# Fitting a nanobody to a fimbrial usher protein

The target is a fimbrial outer membrane usher protein from the Klebsiella/Raoultella group, and the sequence used here may be just one domain of it. The site is a patch of beta strands and adjoining loops, mixing hydrophobic side chains with polar groups.

Target sequence: MQNNVTIMARQANSQPLPFAASIFDPSGKEIGVVGQGSMMFISDASVQHATVKWSGGQCTVELGKAKSKERVCR

Starting nanobody: QVQLQESGGGLVQAGGSLRLSCAASGHTFSIKIVGWFRQAPGKEREFVGAILVSFGSTSYADSVKDRFTISRDNAKNTVYLEMNNLKPEDTAVYYCAASDRYRFSVRNPSIYDYWGQGTQVTVSS

Modelled complex:
Amino acid sequence: MQNNVTIMARQANSQPLPFAASIFDPSGKEIGVVGQGSMMFISDASVQHATVKWSGGQCTVELGKAKSKERVCR
Amino acid sequence: QVQLQESGGGLVQAGGSLRLSCAASGHTFSIKIVGWFRQAPGKEREFVGAILVSFGSTSYADSVKDRFTISRDNAKNTVYLEMNNLKPEDTAVYYCAASDRYRFSVRNPSIYDYWGQGTQVTVSS
């Protein structure tokens, strides 16, 4: 079952995630992309975490039940 | 396996508007990113903006932000560049380009595997 979601997240230093960066599930499968405004477009939010990767680094966002509208990618 | 064709270029007076089209054919379902670039004579190719075609999310060069808008019509496999408040410095050949993968470096022409032939935009003062 596919659960498409949109999640706002920023890096721990408050910088936005890079536009068009790829998003991966824990197994390394690509499940999404970063859009404008540091918005994560994710096609499978059933996983516990997602990792955003770019040439300058990577960080991980928790996808579990969260109360805030904006999450931190650590 | 993807072909791109720009159209809609022409001559326009400063302050005017123009809409360019980038029509895609072939394996269009694989296209993830469409970028617009421009090149004036004697200058390097310059990033204008890009769209993540599945989501409609966009990013623009600072020089065109708030004047240019990129949109798409996925039923027609076409991406548009709407240019408003045109200035003589916008004069260039405009190219659309496509990538079949998400890559954070959308401003870098090397990430795009398919290119159109270009359409001339001339803005007279």

Every structure and effect described here is computed, resting on a structure prediction model's assessment of the interface rather than on measurement. Residues are numbered sequentially along each chain, without an antibody numbering scheme.

The nanobody initially engages through two of its binding loops. CDR2 lies against target Phe19, Ala20, Val33, Gln36 and Phe41, while CDR3 pairs with the backbone of target Ala20 and reaches target Trp54 and Ser55. Each variant makes substitutions in the best design so far.

## CDR2 beside the target's phenylalanines

Q: What happens on changing serine 54 to arginine and phenylalanine 55 to tyrosine?

A: Predicted affinity rises, and both substitutions are carried forward. Binder Ser54 has no consistent partner, whereas the longer arginine hydrogen bonds to target Gln2. Tyrosine preserves the ring's packing against target Val33 and Phe41, and binder Lys32 gains a salt bridge to target Glu30. The added polar contacts may explain the gain, though neither substitution can be credited alone.

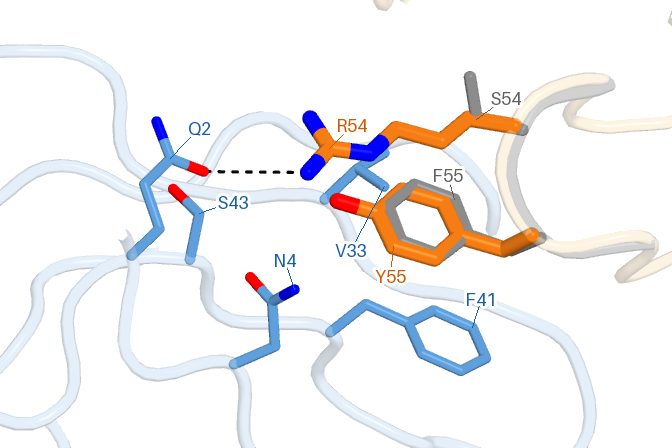
Serine 54 to arginine and phenylalanine 55 to tyrosine, with old side chains gray, new ones orange, and target residues including Gln2, Val33 and Phe41 blue. These views use one predicted model apiece and draw its polar contacts as dashes; the text counts only contacts that most of the models share.

Q: How does serine 59 to tyrosine fare?

A: The variant is predicted to bind far more weakly. The small serine sits against target Phe19, and with tyrosine the nanobody cannot be placed reliably. There is probably too little room for a ring.

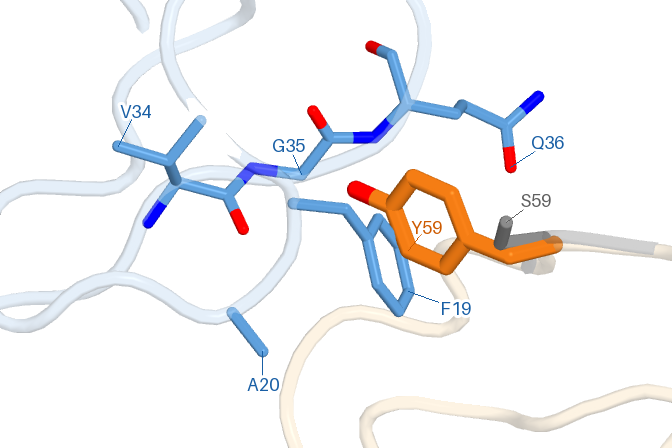
Serine 59 to tyrosine, overlaid on the earlier design's pose beside target Phe19, Gly35 and Gln36.

## Across the binding loops

Q: What does arginine 107 to aspartate do?

A: Predicted affinity is about the same, and the substitution is not kept. Neither side chain makes lasting contact with the target, which may be why reversing the charge matters so little. Elsewhere, binder Phe104 loses its contact with target Ala21.

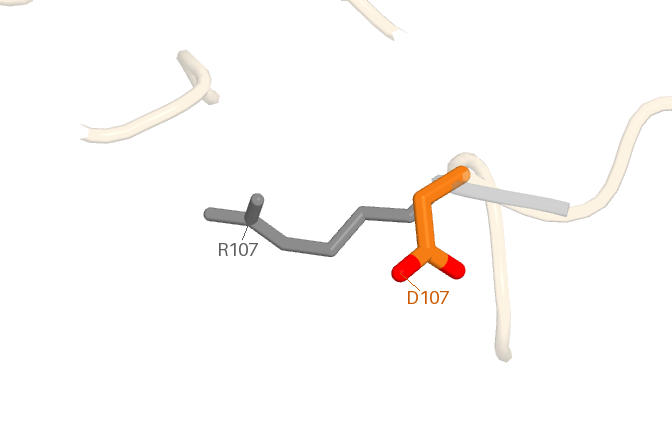
Arginine 107 to aspartate, with no target residue near enough to show.

Q: What about leucine 52 to phenylalanine together with serine 57 to alanine?

A: The modelled interaction gets much weaker. Binder Leu52 normally nestles against target Phe19, Ala20 and Val33, while binder Ser57 hydrogen bonds to target Gln36 and touches target Phe41. The variant has no dependable binding arrangement. The ring may crowd the hydrophobic patch, the missing hydroxyl may cost hydrogen bonds, or both.

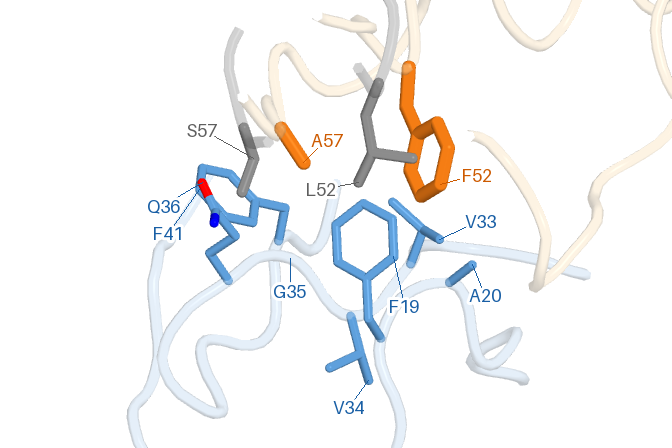
Leucine 52 to phenylalanine and serine 57 to alanine, near target Phe19, Val33, Gln36 and Phe41.

Q: What follows from serine 59 to isoleucine and tyrosine 102 to arginine?

A: Predicted affinity falls sharply, and the nanobody's placement becomes uncertain. Binder Tyr102 had covered target Val33 and hydrogen bonded through its backbone to target Ser22. A charged arginine may suit that valine poorly, but isoleucine also adds bulk where serine met target Phe19, so either could be responsible.

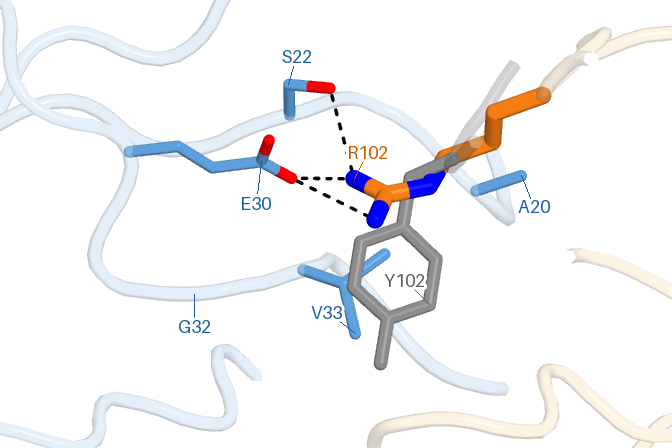
Tyrosine 102 to arginine, with target Ser22, Glu30 and Val33.

Q: How does the design respond to isoleucine 33 to leucine and tyrosine 55 to methionine?

A: It is predicted to bind more weakly. In CDR1, binder Ile33 only grazes target Ala20, and leucine finds no regular partner. Methionine still lies against target Val33 and Phe41, as tyrosine does. These small differences in contact do not clearly explain the decline.

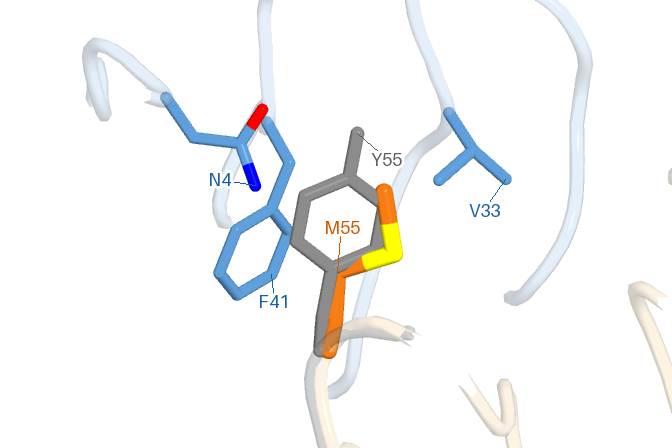
Tyrosine 55 to methionine, beside target Asn4, Val33 and Phe41.

Q: What is the effect of leucine 52 to threonine with tyrosine 102 to asparagine?

A: Predicted affinity is much lower, and no trustworthy model of the complex emerges. Both original side chains rest on target Val33, with leucine also meeting target Phe19 and Ala20. Smaller, more polar replacements would plausibly cover this oily surface less well.

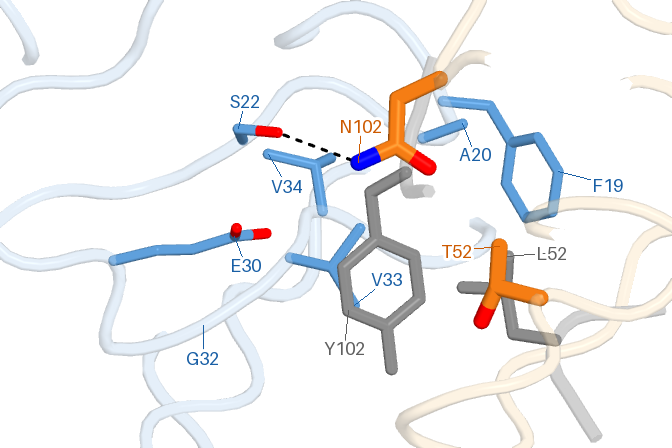
Leucine 52 to threonine and tyrosine 102 to asparagine, around target Phe19, Ala20, Ser22 and Val33.

Q: What comes of tyrosine 55 to glutamate and phenylalanine 104 to tyrosine?

A: The modelled interaction holds roughly steady, so the best design so far stays. Glutamate maintains contact with target Val33 and Phe41. Binder Tyr104 retains phenylalanine's packing against target Pro18, Ala21, Trp54 and Ser55 and its backbone pairing with target Ala20, adding a hydrogen bond to target Ser55. The substitutions could each be neutral, or could offset one another.

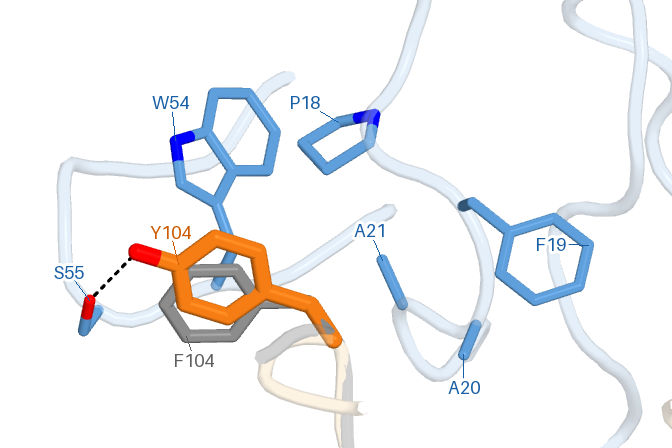
Phenylalanine 104 to tyrosine, among target Pro18, Ala21, Trp54 and Ser55.

## Around target Phe19 and Gln36

Q: Where do leucine 52 to methionine and tyrosine 102 to lysine lead?

A: The nanobody is predicted to bind much more weakly, and its position on the target is unresolved. Methionine is hydrophobic but lacks leucine's branched shape, while lysine replaces a ring with a flexible, charged chain. Packing around target Val33 probably suffers, though the methionine cannot be judged separately.

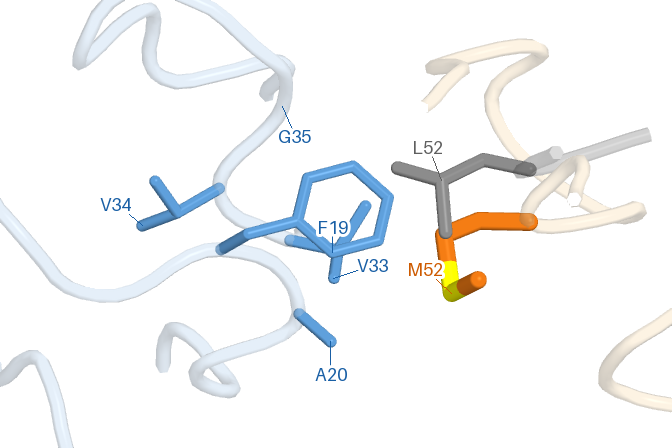
Leucine 52 to methionine, facing target Phe19, Ala20 and Val33.

Q: How does valine 106 to isoleucine compare?

A: Predicted affinity is essentially unchanged, and valine stays. Both side chains lean on target Phe19, suggesting that the extra carbon fits but adds little.

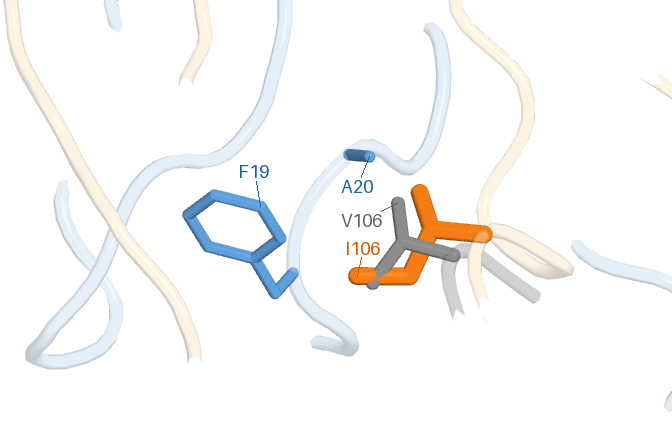
Valine 106 to isoleucine, next to target Phe19 and Ala20.

Q: What happens with serine 57 to valine?

A: Predicted affinity falls steeply, leaving no reliable picture of the complex. Serine hydrogen bonds to target Gln36, including its backbone, while fitting against target Phe41. Valine is bulkier and has no hydroxyl, so this lone substitution suggests that the position needs small size, hydrogen bonding or both.

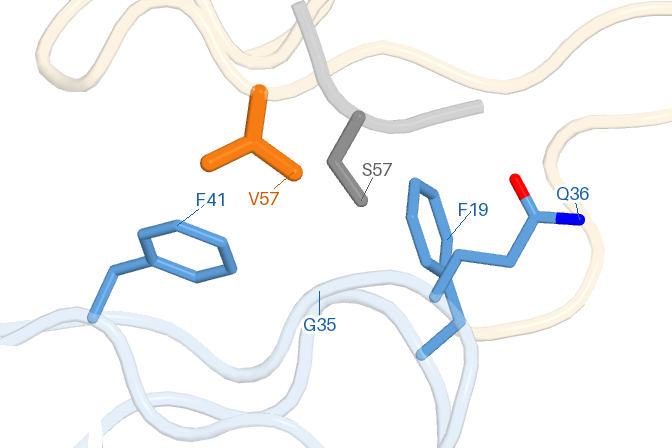
Serine 57 to valine, with target Phe19, Gln36 and Phe41.

Q: And threonine 58 to serine?

A: The variant is predicted to bind about as tightly and is not adopted. Threonine hydrogen bonds to target Gln36 through its backbone and side chain, whereas serine only brushes target Phe19 and Gln36. Those bonds apparently contribute little, perhaps because water can satisfy the same groups.

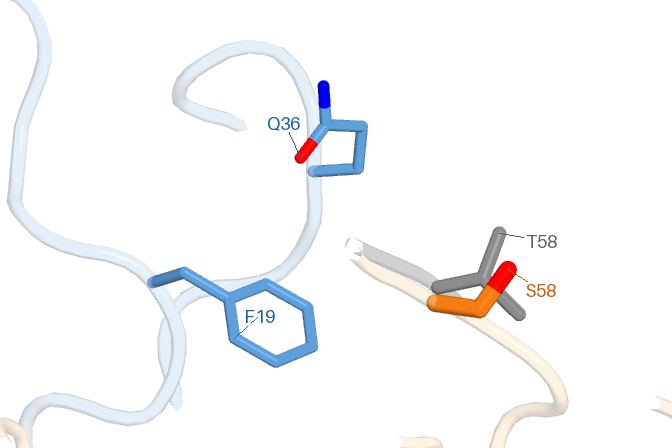
Threonine 58 to serine, alongside target Phe19 and Gln36.

## CDR3 and its CDR2 neighbours

Q: What do valine 53 to proline and serine 105 to glycine do together?

A: The modelled interaction gets stronger, making this the best design so far. Neither residue at binder position 53 has a steady target partner, and glycine adds just a faint touch on target Phe19 that serine lacked. Binder Lys32 actually loses its salt bridge to target Glu30, and binder Phe104 its backbone bond to target Ala20.

The contacts do not explain the gain. Proline restricts a backbone and glycine permits unusual turns, so loop shape is one possible cause.

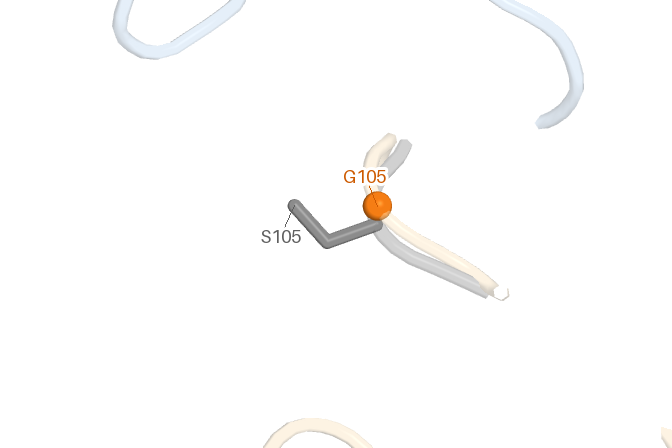
Serine 105 to glycine, with no target residue within drawing distance.

Q: What results from tyrosine 102 to asparagine and glycine 105 to serine?

A: Predicted affinity is far lower. Tyrosine at this stage rests against target Ser22 and Val33. Asparagine still meets that valine and hydrogen bonds to target Glu30 and, through its backbone, target Ser22. The restored serine loses glycine's light contact with target Phe19. The new hydrogen bonds may be a poor exchange for a broad ring, although removing glycine could also matter.

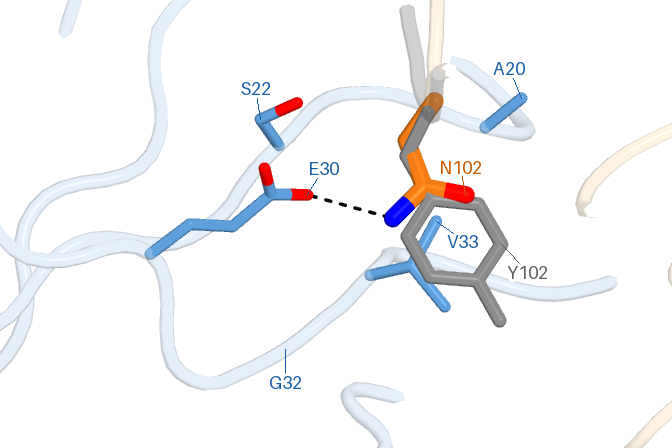
Tyrosine 102 to asparagine, near target Ser22, Glu30 and Val33.

Q: How do tyrosine 55 to phenylalanine and arginine 103 to proline fare?

A: The modelled interaction gets far weaker. Phenylalanine keeps the packing against target Val33 and Phe41. Binder Arg103 had a backbone-to-backbone hydrogen bond with target Ala20, but proline merely skims that strand. Binder Phe104 also leaves target Ala21 and picks up target Ser22, Phe24 and Lys53. Proline, which has no backbone NH to donate, is the likelier cause, though it is not tested alone.

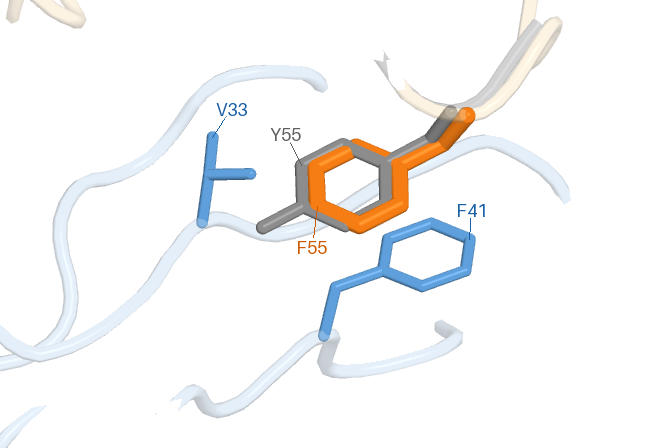
Tyrosine 55 to phenylalanine, against target Val33 and Phe41.

Q: What about phenylalanine 104 to aspartate?

A: This variant is predicted to bind more tightly and is carried forward. Aspartate gives up the ring's contact with target Ala21 but stays against target Trp54 and Ser55, hydrogen bonding to that serine's backbone and side chain. The salt bridge between binder Lys32 and target Glu30 also returns. A carboxylate is a good hydrogen bond acceptor, which may make it the better match for this target loop.

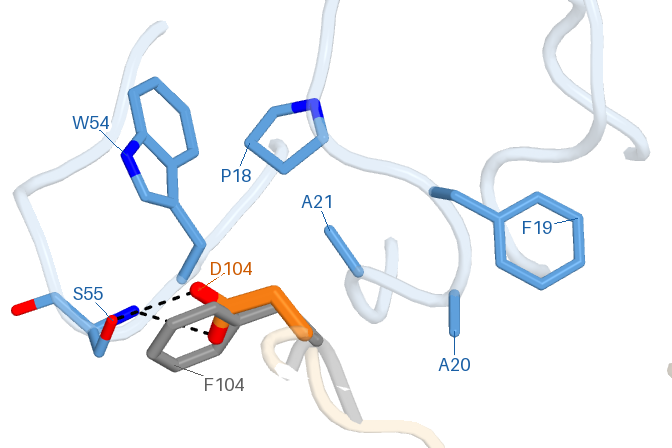
Phenylalanine 104 to aspartate, with target Ala21, Trp54 and Ser55.

Q: What is the effect of leucine 52 to tyrosine and arginine 103 to lysine?

A: Predicted affinity falls a long way, and the binding geometry is left in doubt. Lysine could in principle keep arginine's backbone bond to target Ala20. Suspicion therefore leans toward tyrosine, which may be too large for leucine's place among target Phe19, Ala20 and Val33.

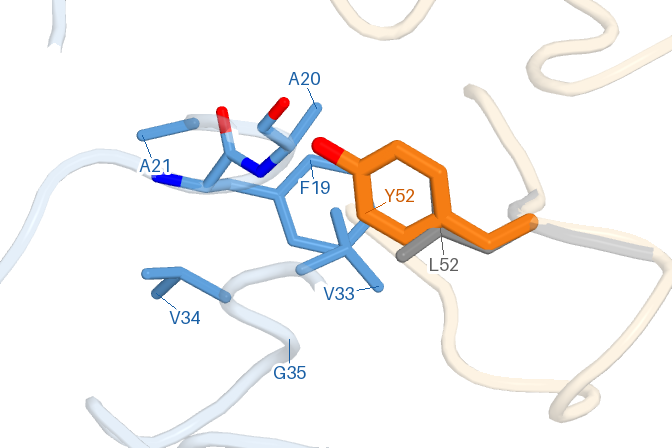
Leucine 52 to tyrosine, superimposed on the earlier design's pose by target Phe19, Ala20 and Val33.

Q: How does the design respond to serine 57 to arginine and aspartate 104 to leucine?

A: It is predicted to bind far more weakly, with no convincing placement on the target. Arginine puts a long, charged chain where serine bonded to target Gln36, and leucine's side chain cannot reproduce aspartate's bonds to target Ser55. Either disruption could account for the drop.

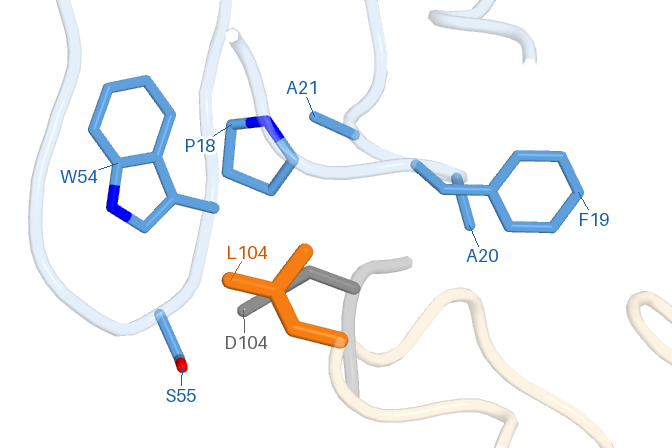
Aspartate 104 to leucine, beside target Pro18, Trp54 and Ser55.

## The whole interface

The best design overall combines valine 53 to proline, serine 54 to arginine, phenylalanine 55 to tyrosine, phenylalanine 104 to aspartate and serine 105 to glycine. Its predicted affinity is much higher than the starting nanobody's, and its interface is modelled with confidence.

Final nanobody: QVQLQESGGGLVQAGGSLRLSCAASGHTFSIKIVGWFRQAPGKEREFVGAILPRYGSTSYADSVKDRFTISRDNAKNTVYLEMNNLKPEDTAVYYCAASDRYRDGVRNPSIYDYWGQGTQVTVSS

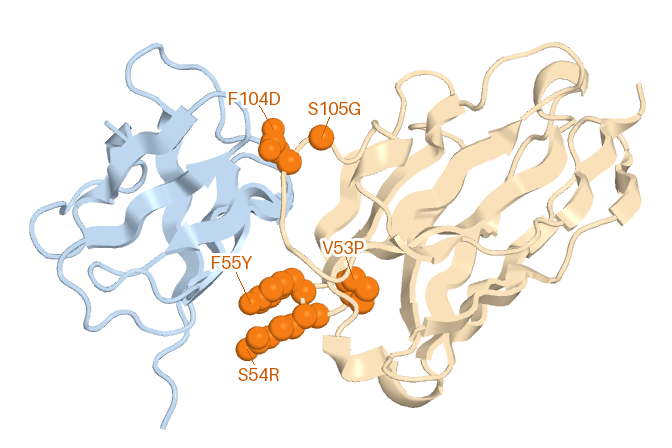
The final complex, with the target pale blue, the nanobody pale orange and the side chains that differ from the start as orange spheres.

## What this target wants from a binder

The predictions favor well-fitted hydrophobic cover over target Phe19, Ala20 and Val33, supplied by binder Leu52 and the ring of binder Tyr102. Every variant replacing either has much lower predicted affinity, although each carries a second substitution. Binder Tyr55 extends the cover to target Phe41, and either valine or isoleucine serves at binder position 106.

They also favor small serines at binder positions 57 and 59, beside target Gln36 and Phe19 respectively. In CDR3, they prefer a backbone at position 103 that can pair with target Ala20, and aspartate at 104 to hydrogen bond with target Ser55. Binder Arg54 with Tyr55, and binder Pro53 with Gly105, are supported as pairs, while binder positions 58 and 107 tolerate the substitutions tried.

On these predictions, the things to avoid are extra bulk at binder positions 57 and 59 and, less certainly, an aromatic ring at 52, loss of the ring at 102 and proline at 103.